Ranking nanobody variants against flagellar FliJ

The target is the flagellar protein FliJ from Campylobacterales.

Target sequence: MIKKLFNLKKSQTDQKLMFKAELLNSISLFEEQIDDLKRNINTTSVDRHGAISDFMILEIHKDSLRREAKKLESQKNFLLSKLTKVNLEIVQLQKEAEQYDYLLKEEKKELYKKLLLAEEEQASEFIQSRYITG

Starting nanobody, numbered sequentially rather than by an antibody scheme: QLQLQESGPGLVKPSETLSLTCTVSGGHSNLGIFQWGWIRQPPGKGLEWIGHILAARPPWYEPSLENRVTISVDTSKNQFSLKLSSVTAADTAVYYCARMVVRGSFDHRGQGTLVTVSS

This is the structural model for those sequences.
């Protein structure tokens, strides 16, 4: 019973860890793209030498990139909220698994004590039998 | 391992609605974690981004198509869909569903399905 509950919690933890890995991968993709957009905004403002007649077009383009970065930040924050929830679930599953692990260890200690007492009793009976027959 | 499969009619009449479904499979297909979207390639032209969606959040659409396009997700079937209303011959293209990285960029896509708009 307790061993099955422990194994269940370990399996549930593993499933959540896999989901977390996929979530972190998606967050990383968003971070890369946000960084790329920020670099393009900075590069555009530095590299527009010689195209002075198009300065208003440049500012419209930079504003478009800023709006895109804000949208990506919003999606990343949504995923970060999921990450927080998954982390809490993993911690709870791990605590439950630790509780079952402790109970399993206590169960093994009690079984071992019973086996040692049975061995001592069997050895004592054997010694007594030898003296009686003897 | 991740697989995307487009499905839907290959022929649509002008003024009607083009409707496609993408079925996502391959283990941990997480429609709530990654961005999923639609791109198309008109004959003799390059790839055009139509839009994409993350989970049930508001989708992003190409501005020129925004008034005619709807992208939605059905997590129970692990599917997402495209509806493009009031089609014309200009909407004839090979349509792909994809896992999107950013607008117009993807790391996985389907084989594509040709949709022809014709009388």
């Amino acid at each position: 019973m307790i061993k099955k509950l422990f194994n269940l919690k370990k399996s549930q933890t593993d499933q959540k860890l896999m989901f977390k890995a996929e979530l972190l991968n998606s967050i990383s993709l968003f971070e890369e793209q946000i960084d790329d957009l920020k670099r393009n905004i900075n590069t555009t403002s530095v590299d527009r030498h010689g195209a002075i007649s198009d300065f208003m077009i440049l500012e419209i383009h930079k504003d478009s990139l800023r709006r895109e970065a804000k949208k990506l930040e919003s999606q990343k924050n949504f995923l970060l909220s999921k990450l927080t929830k998954v982390n809490l679930e993993i911690v709870q599953l791990q605590k439950e698994a630790e509780q079952y692990d402790y109970l399993l260890k206590e169960e093994k200690k009690e079984l071992y004590k019973k086996l040692l007492l049975a061995e001592e009793e069997q050895a004592s009976e054997f010694i007594q039998s030898r003296y009686i027959t003897g | 391992q991740l697989q995307l499969q487009e499905s839907g009619p290959g022929l649509v009449k002008p003024s009607e609605t083009l409707s496609l479904t993408c079925t996502v499979s391959g283990g941990h297909s997480n429609l709530g974690i990654f961005q999923w979207g639609w791109i198309r390639q008109p004959p003799g032209k390059g790839l055009e981004w139509i839009g994409h969606i993350l989970a049930a959040r508001p989708p992003w659409y190409e501005p020129s198509l925004e008034n005619r396009v709807t992208i939605s997700v059905d997590t129970s079937k692990n599917q997402f869909s495209l509806k493009l209303s009031s089609v014309t011959a200009a909407d004839t293209a090979v349509y792909y569903c994809a896992r999107m990285v950013v607008r117009g960029s993807f790391d996985h896509r389907g084989q594509g399905t040709l949709v022809t708009v014709s009388s």

All structures and outcomes here are computed predictions, and none has been tested by experiment.

If we change the binder's histidine 28 to glycine, in CDR1, predicted binding holds about steady. His28 only grazes the target's Glu22, while Gly28 makes a backbone hydrogen bond to that residue. The histidine ring probably contributes little at this stage, or the new bond makes up for its removal. The starting design remains the incumbent, the best design so far and the one to which the next edit is applied.

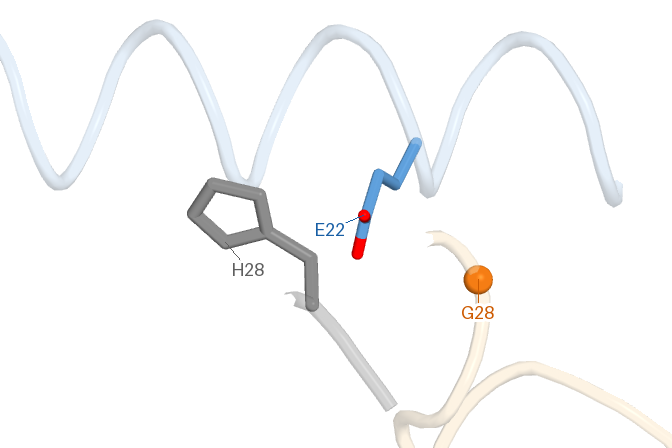
Histidine 28 to glycine beside the target's Glu22, with the old binder laid onto the new pose, the old side chain in gray, the new residue in orange and the target in blue. Only one of the repeated predictions is pictured each time, with dashes for its possible hydrogen bonds; a bond that most other predictions lack is treated as absent in the text.

The bottom line on tryptophan 60 to aspartate, in CDR2, is improved predicted binding. Trp60 rests against the target's Lys71. Asp60 keeps that contact and adds a salt bridge, pairing its negative carboxylate with the lysine's positive tip. It also comes close to the target's Glu68, which carries the same charge, but the attraction appears to outweigh the repulsion. This candidate becomes the incumbent, and Asp60 is carried forward.

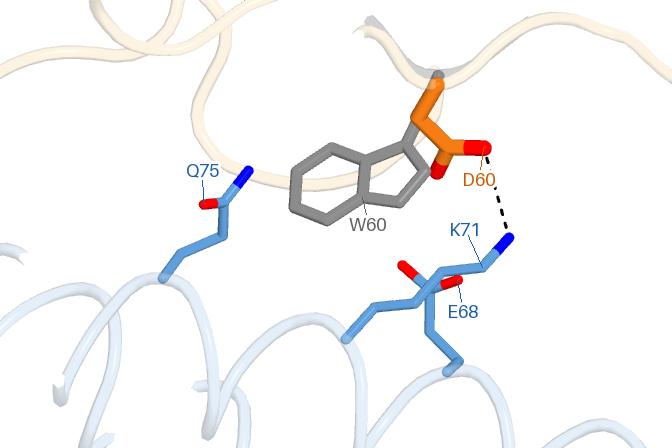
Tryptophan 60 to aspartate, with the target's Glu68, Lys71 and Gln75.

Asparagine 30 to valine, in CDR1, is evaluated next, and the prediction is strongly unfavorable. Asn30 lies against the target's Phe19, whereas the valine candidate cannot be placed reliably on the target, so there are no new contacts to read. Valine might seem a natural partner for an aromatic ring, and the old contact does not explain the result. One possibility is that the loop needs a backbone shape that asparagine adopts more easily than a branched valine. Asn30 stays.

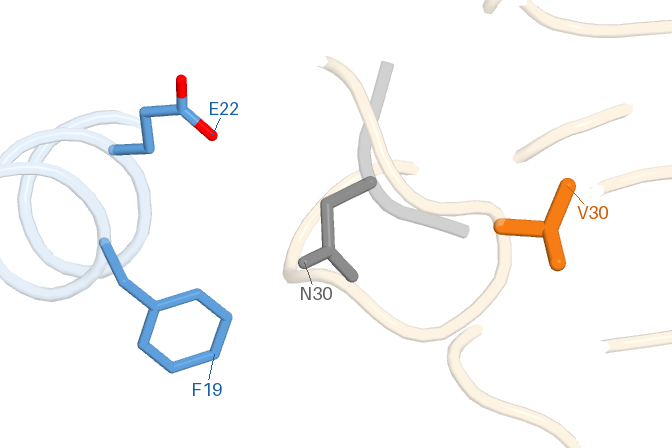
Asparagine 30 to valine, laid onto the earlier design's pose, with the target's Phe19 and Glu22.

If we change arginine 57 to threonine, in CDR2, we see looser predicted binding. Arg57 hydrogen bonds to the target's Ser74 and Gln75 and lies along Gln75 and Phe78. Thr57 retains all of this except the bond to Ser74. Elsewhere, the binder's Leu54 gains contact with the target's Phe30 and its Val101 gains a backbone hydrogen bond to Gln33, but its Gly32 loses one to Lys82. The shorter side chain seems to give up useful reach and let the interface shift, so the incumbent keeps Arg57.

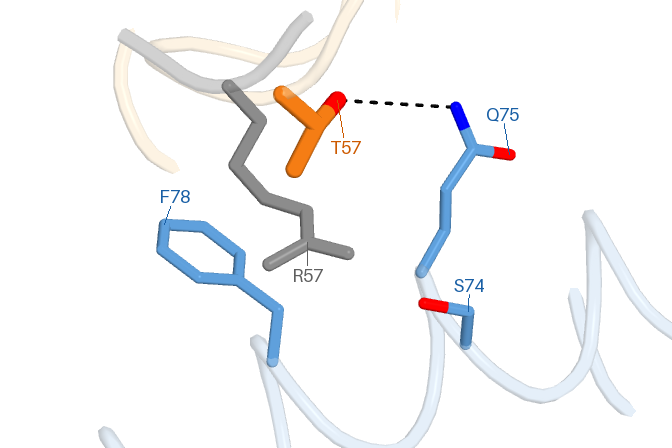
Arginine 57 to threonine, with the target's Ser74, Gln75 and Phe78.

For phenylalanine 34 to tyrosine, in CDR1, the bottom line is much poorer predicted binding. Phe34 sits against the target's Glu22 and Ser26, and with tyrosine no dependable complex emerges. The only chemical difference is a hydroxyl at the tip of the ring, which may lack either room or a hydrogen bond partner against the helix. Even a conservative edit can be costly, and this one is dropped.

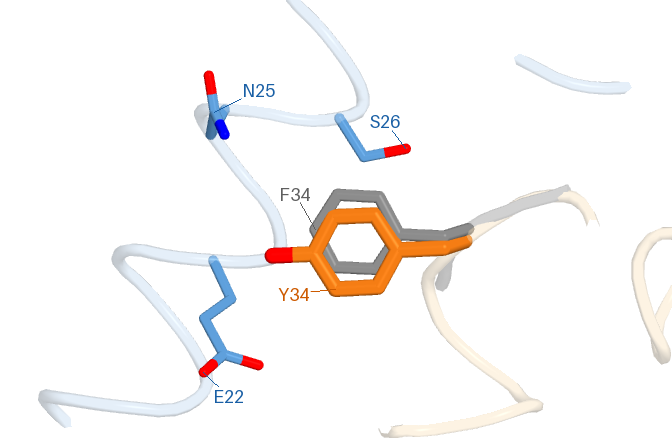
Phenylalanine 34 to tyrosine, laid onto the earlier design's pose, with the target's Glu22, Asn25 and Ser26.

When glycine 32 to isoleucine is evaluated, the computed call is strongly unfavorable. Gly32, in CDR1, hydrogen bonds through its backbone to the target's Lys82, while the isoleucine candidate has no trustworthy placement. A backbone contact can still depend on the residue's identity: having no side chain probably lets glycine bend the loop or approach the target in a way that bulky isoleucine cannot. Gly32 is retained.

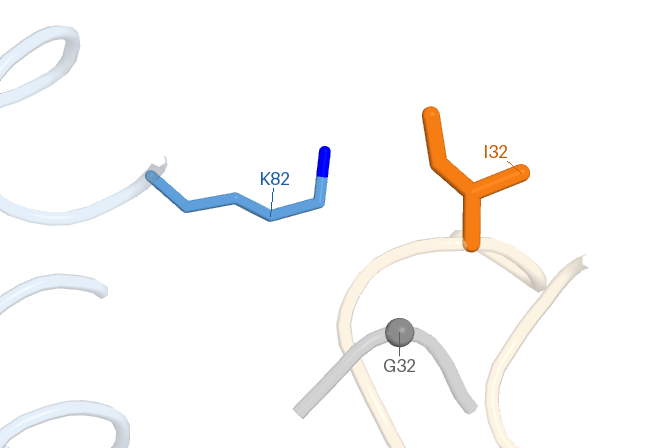
Glycine 32 to isoleucine, with the target's Lys82.

If we introduce histidine 28 to glycine together with arginine 57 to glutamate, predicted binding is far looser. In the incumbent, His28 touches the target's Glu22, and Arg57 engages Ser74, Gln75 and Phe78. After the edits, the binder's position is uncertain. Suspicion falls on glutamate, which reverses the charge and cannot donate hydrogen bonds as arginine does. However, Gly28 was neutral only in the starting design and Glu57 is not tested alone, so the blame cannot be firmly assigned. Neither edit is kept.

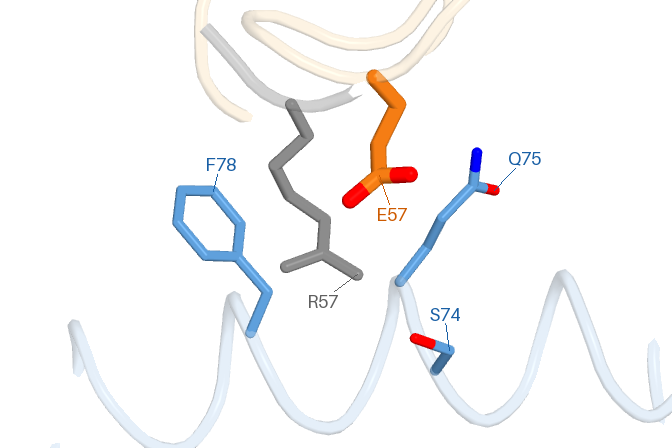
Arginine 57 to glutamate, with the target's Ser74, Gln75 and Phe78.

The bottom line on aspartate 60 to phenylalanine is a large drop in predicted binding. Asp60 forms the salt bridge with the target's Lys71, which an uncharged ring cannot do, and this candidate finds no convincing fit. Losing the charge pair is a plausible part of the cost. It is unlikely to be all of it, since the starting design has a defined interface with tryptophan here. Asp60 stays.

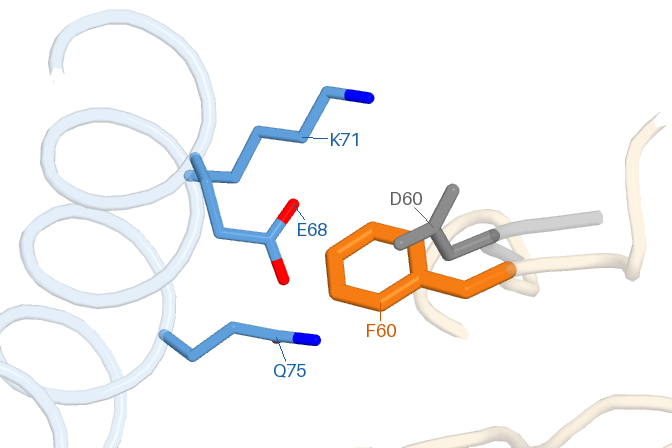
Aspartate 60 to phenylalanine, with the target's Glu68, Lys71 and Gln75.

Aspartate 60 to leucine is evaluated against the same incumbent, and the prediction is again strongly unfavorable. No reliable arrangement replaces the one in which Asp60 pairs with the target's Lys71. Leucine has roughly the branching shape of aspartate without its charge, which suggests that filling the space is not enough beside the target's charged Lys71 and Glu68. The incumbent is unchanged.

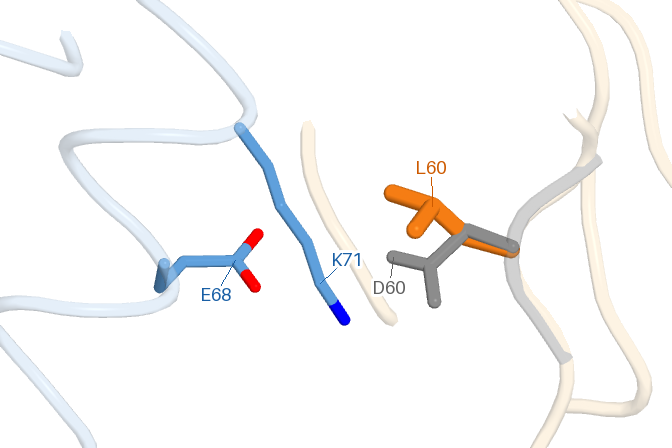
Aspartate 60 to leucine, laid onto the earlier design's pose, with the target's Glu68 and Lys71.

If we change isoleucine 33 to glutamate, in CDR1, we see far looser modelled binding. Ile33 nestles among the target's Phe19, Glu22 and Leu23 and makes a backbone hydrogen bond to Ser26. The glutamate candidate cannot be positioned with any certainty. In the old arrangement, its carboxylate would have to shed water to enter a largely hydrophobic patch beside another negative charge, a likely source of the penalty. Ile33 stays.

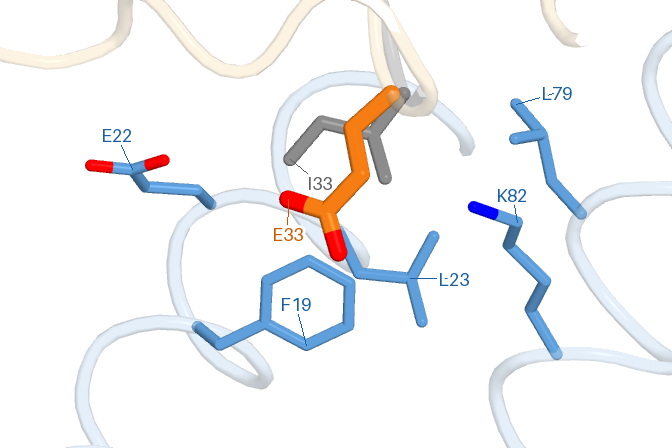
Isoleucine 33 to glutamate, laid onto the earlier design's pose, with the target's Phe19, Glu22, Leu23, Leu79 and Lys82.

For leucine 54 to asparagine, in CDR2, the upshot is much poorer predicted binding. Leu54 fits against the target's Gln75, Phe78 and Leu79, and with asparagine the complex is no longer well defined. The two side chains are similar in size, so polarity is the likelier problem: an amide is a poor partner for an aromatic ring and a leucine. The edit is discarded.

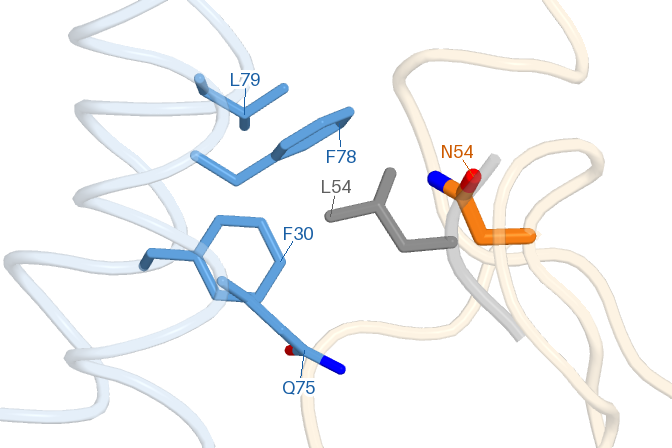
Leucine 54 to asparagine, with the target's Phe30, Gln75, Phe78 and Leu79.

Alanine 56 to glycine in CDR2 and serine 105 to arginine in CDR3 are evaluated together, and the predicted effect is favorable. Neither original residue has a lasting contact with the target. Afterward, Gly56 just brushes the target's Phe78, and Arg105 still has no steady partner. Elsewhere, the binder's Val102 gains contact with the target's Leu72, while its Ala55 loses contact with Phe78. These small shifts do not clearly explain the gain, and neither edit can be credited alone. Both go forward in the new incumbent.

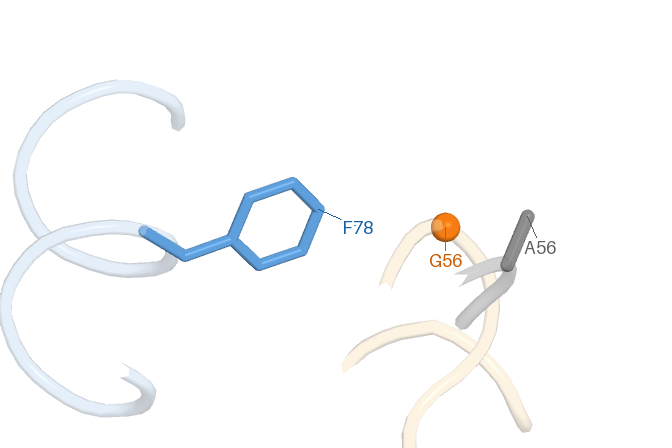
Alanine 56 to glycine, with the target's Phe78.

If we combine glycine 32 to alanine with aspartate 60 to arginine, binding is predicted to be far looser. The incumbent holds the target's Lys82 through the backbone of Gly32 and its Lys71 through Asp60, whereas this candidate has no credible bound arrangement. Alanine may crowd the loop, and arginine would put a positive charge beside a lysine. Either could be responsible, given the earlier candidates at these positions, and both are dropped.

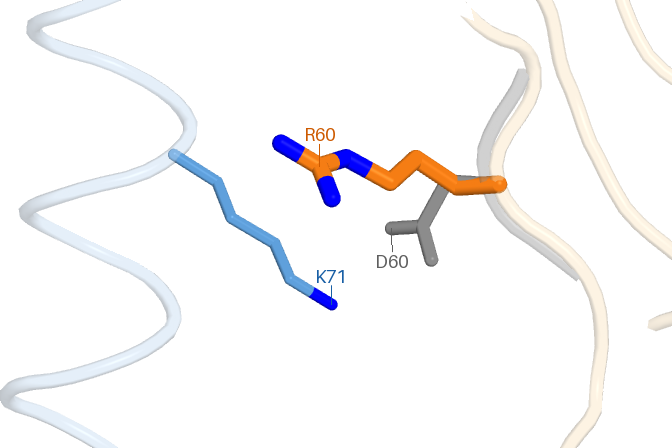
Aspartate 60 to arginine, laid onto the earlier design's pose, with the target's Lys71.

The bottom line on histidine 28 to glutamate is much poorer computed binding. His28 makes only glancing contact with the target's Glu22 and Asn25, yet with glutamate the binder's placement becomes unreliable. Because glycine is tolerated here in the starting design, repulsion from Glu22 is a better guess than loss of the ring. A position that contributes little can still do harm when given an unsuitable charge. His28 remains.

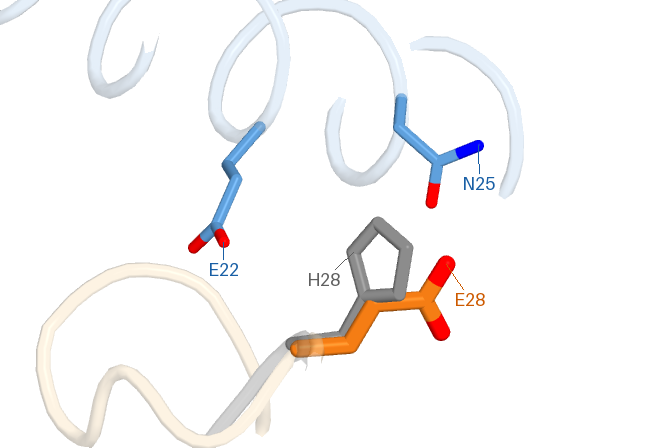
Histidine 28 to glutamate, laid onto the earlier design's pose, with the target's Glu22 and Asn25.

Valine 102 to arginine, in CDR3, is evaluated next, and the computed call is favorable. Val102 touches the target's Gln33 and Leu72. Arg102 preserves those contacts, reaches Leu37, hydrogen bonds to Gln33 and forms a salt bridge with Asp36. Its long carbon stem appears to do the valine's job while its charged tip finds polar partners. The binder's Arg105 now also pairs with Asp36, and its His28 settles against the target's Asn25. This candidate becomes the incumbent.

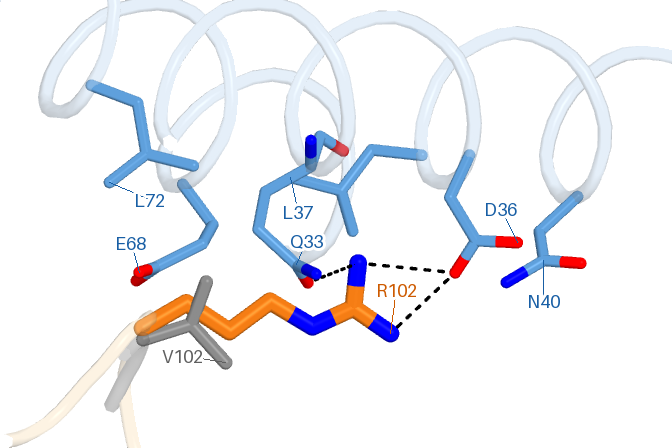
Valine 102 to arginine, with the target's Gln33, Asp36, Leu37, Asn40, Glu68 and Leu72.

If we change glutamine 35 to leucine, in CDR1, predicted binding stays about the same. Both side chains lean on the target's Phe30, but in the leucine candidate the binder's Arg57 loses its hydrogen bond and close contact with the target's Gln75. Any benefit from a more hydrophobic neighbor for Phe30 may be cancelled by that loss. The incumbent keeps Gln35.

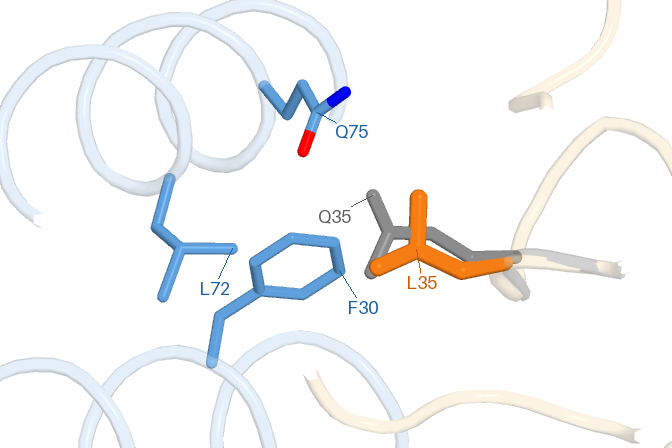
Glutamine 35 to leucine, with the target's Phe30, Leu72 and Gln75.

For isoleucine 33 to lysine, the bottom line is far poorer predicted binding. Ile33 still occupies the patch formed by the target's Phe19, Glu22 and Leu23, and the lysine candidate yields no dependable complex. Lysine could in principle pair with Glu22, but both charges fare badly at this position, which suggests that the hydrophobic fit matters most. Ile33 is retained.

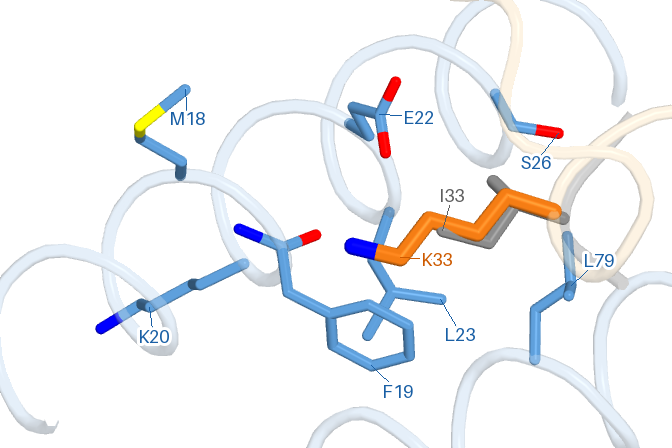
Isoleucine 33 to lysine, laid onto the earlier design's pose, with target residues including Phe19, Glu22, Leu23 and Ser26.

The best design overall carries tryptophan 60 to aspartate, alanine 56 to glycine, serine 105 to arginine and valine 102 to arginine. It is predicted to bind far better than the start, and its interface is modelled with confidence.

Final sequence: QLQLQESGPGLVKPSETLSLTCTVSGGHSNLGIFQWGWIRQPPGKGLEWIGHILAGRPPDYEPSLENRVTISVDTSKNQFSLKLSSVTAADTAVYYCARMVRRGRFDHRGQGTLVTVSS

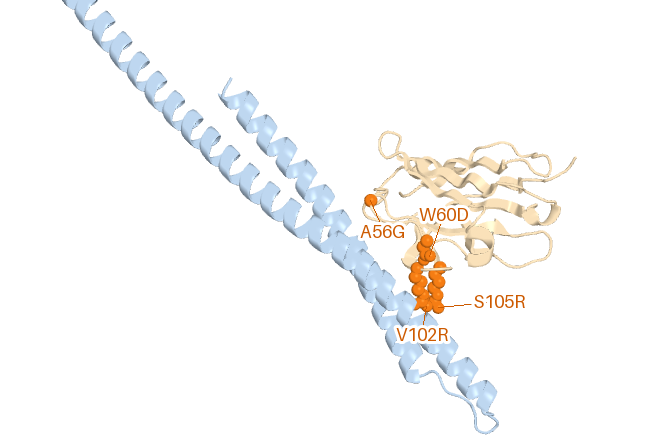
The whole final complex, with the target in pale blue, the binder in pale orange and the side chains that differ from the start as orange spheres.

Against this helical surface, the predictions favor a binder that combines close hydrophobic contact with well-placed charges. In CDR1, they favor Ile33 against the target's Phe19 and Leu23, Phe34 against its Asn25, Ser26 and Leu29, Gly32 for the backbone bond to its Lys82, and keeping Asn30. In CDR2, they favor nonpolar Leu54 against the target's Gln75 and Phe78, a long hydrogen bond donor such as Arg57 for its Ser74 and Gln75, and acidic Asp60 opposite its Lys71. In CDR3, they favor Arg102, which spans the target's Gln33, Leu37 and Leu72 and pairs with its Asp36. The binder's Arg105 joins that charge pairing, although its benefit is seen only together with Gly56.

The predictions leave some freedom at binder position 35, which accepts leucine, and at position 28, which accepts glycine in the starting design. They argue against glutamate at binder position 28, valine at 30, bulk at 32, either charge at 33, an added hydroxyl at 34, a polar amide at 54, a short threonine at 57 and a hydrophobic replacement for the aspartate at 60.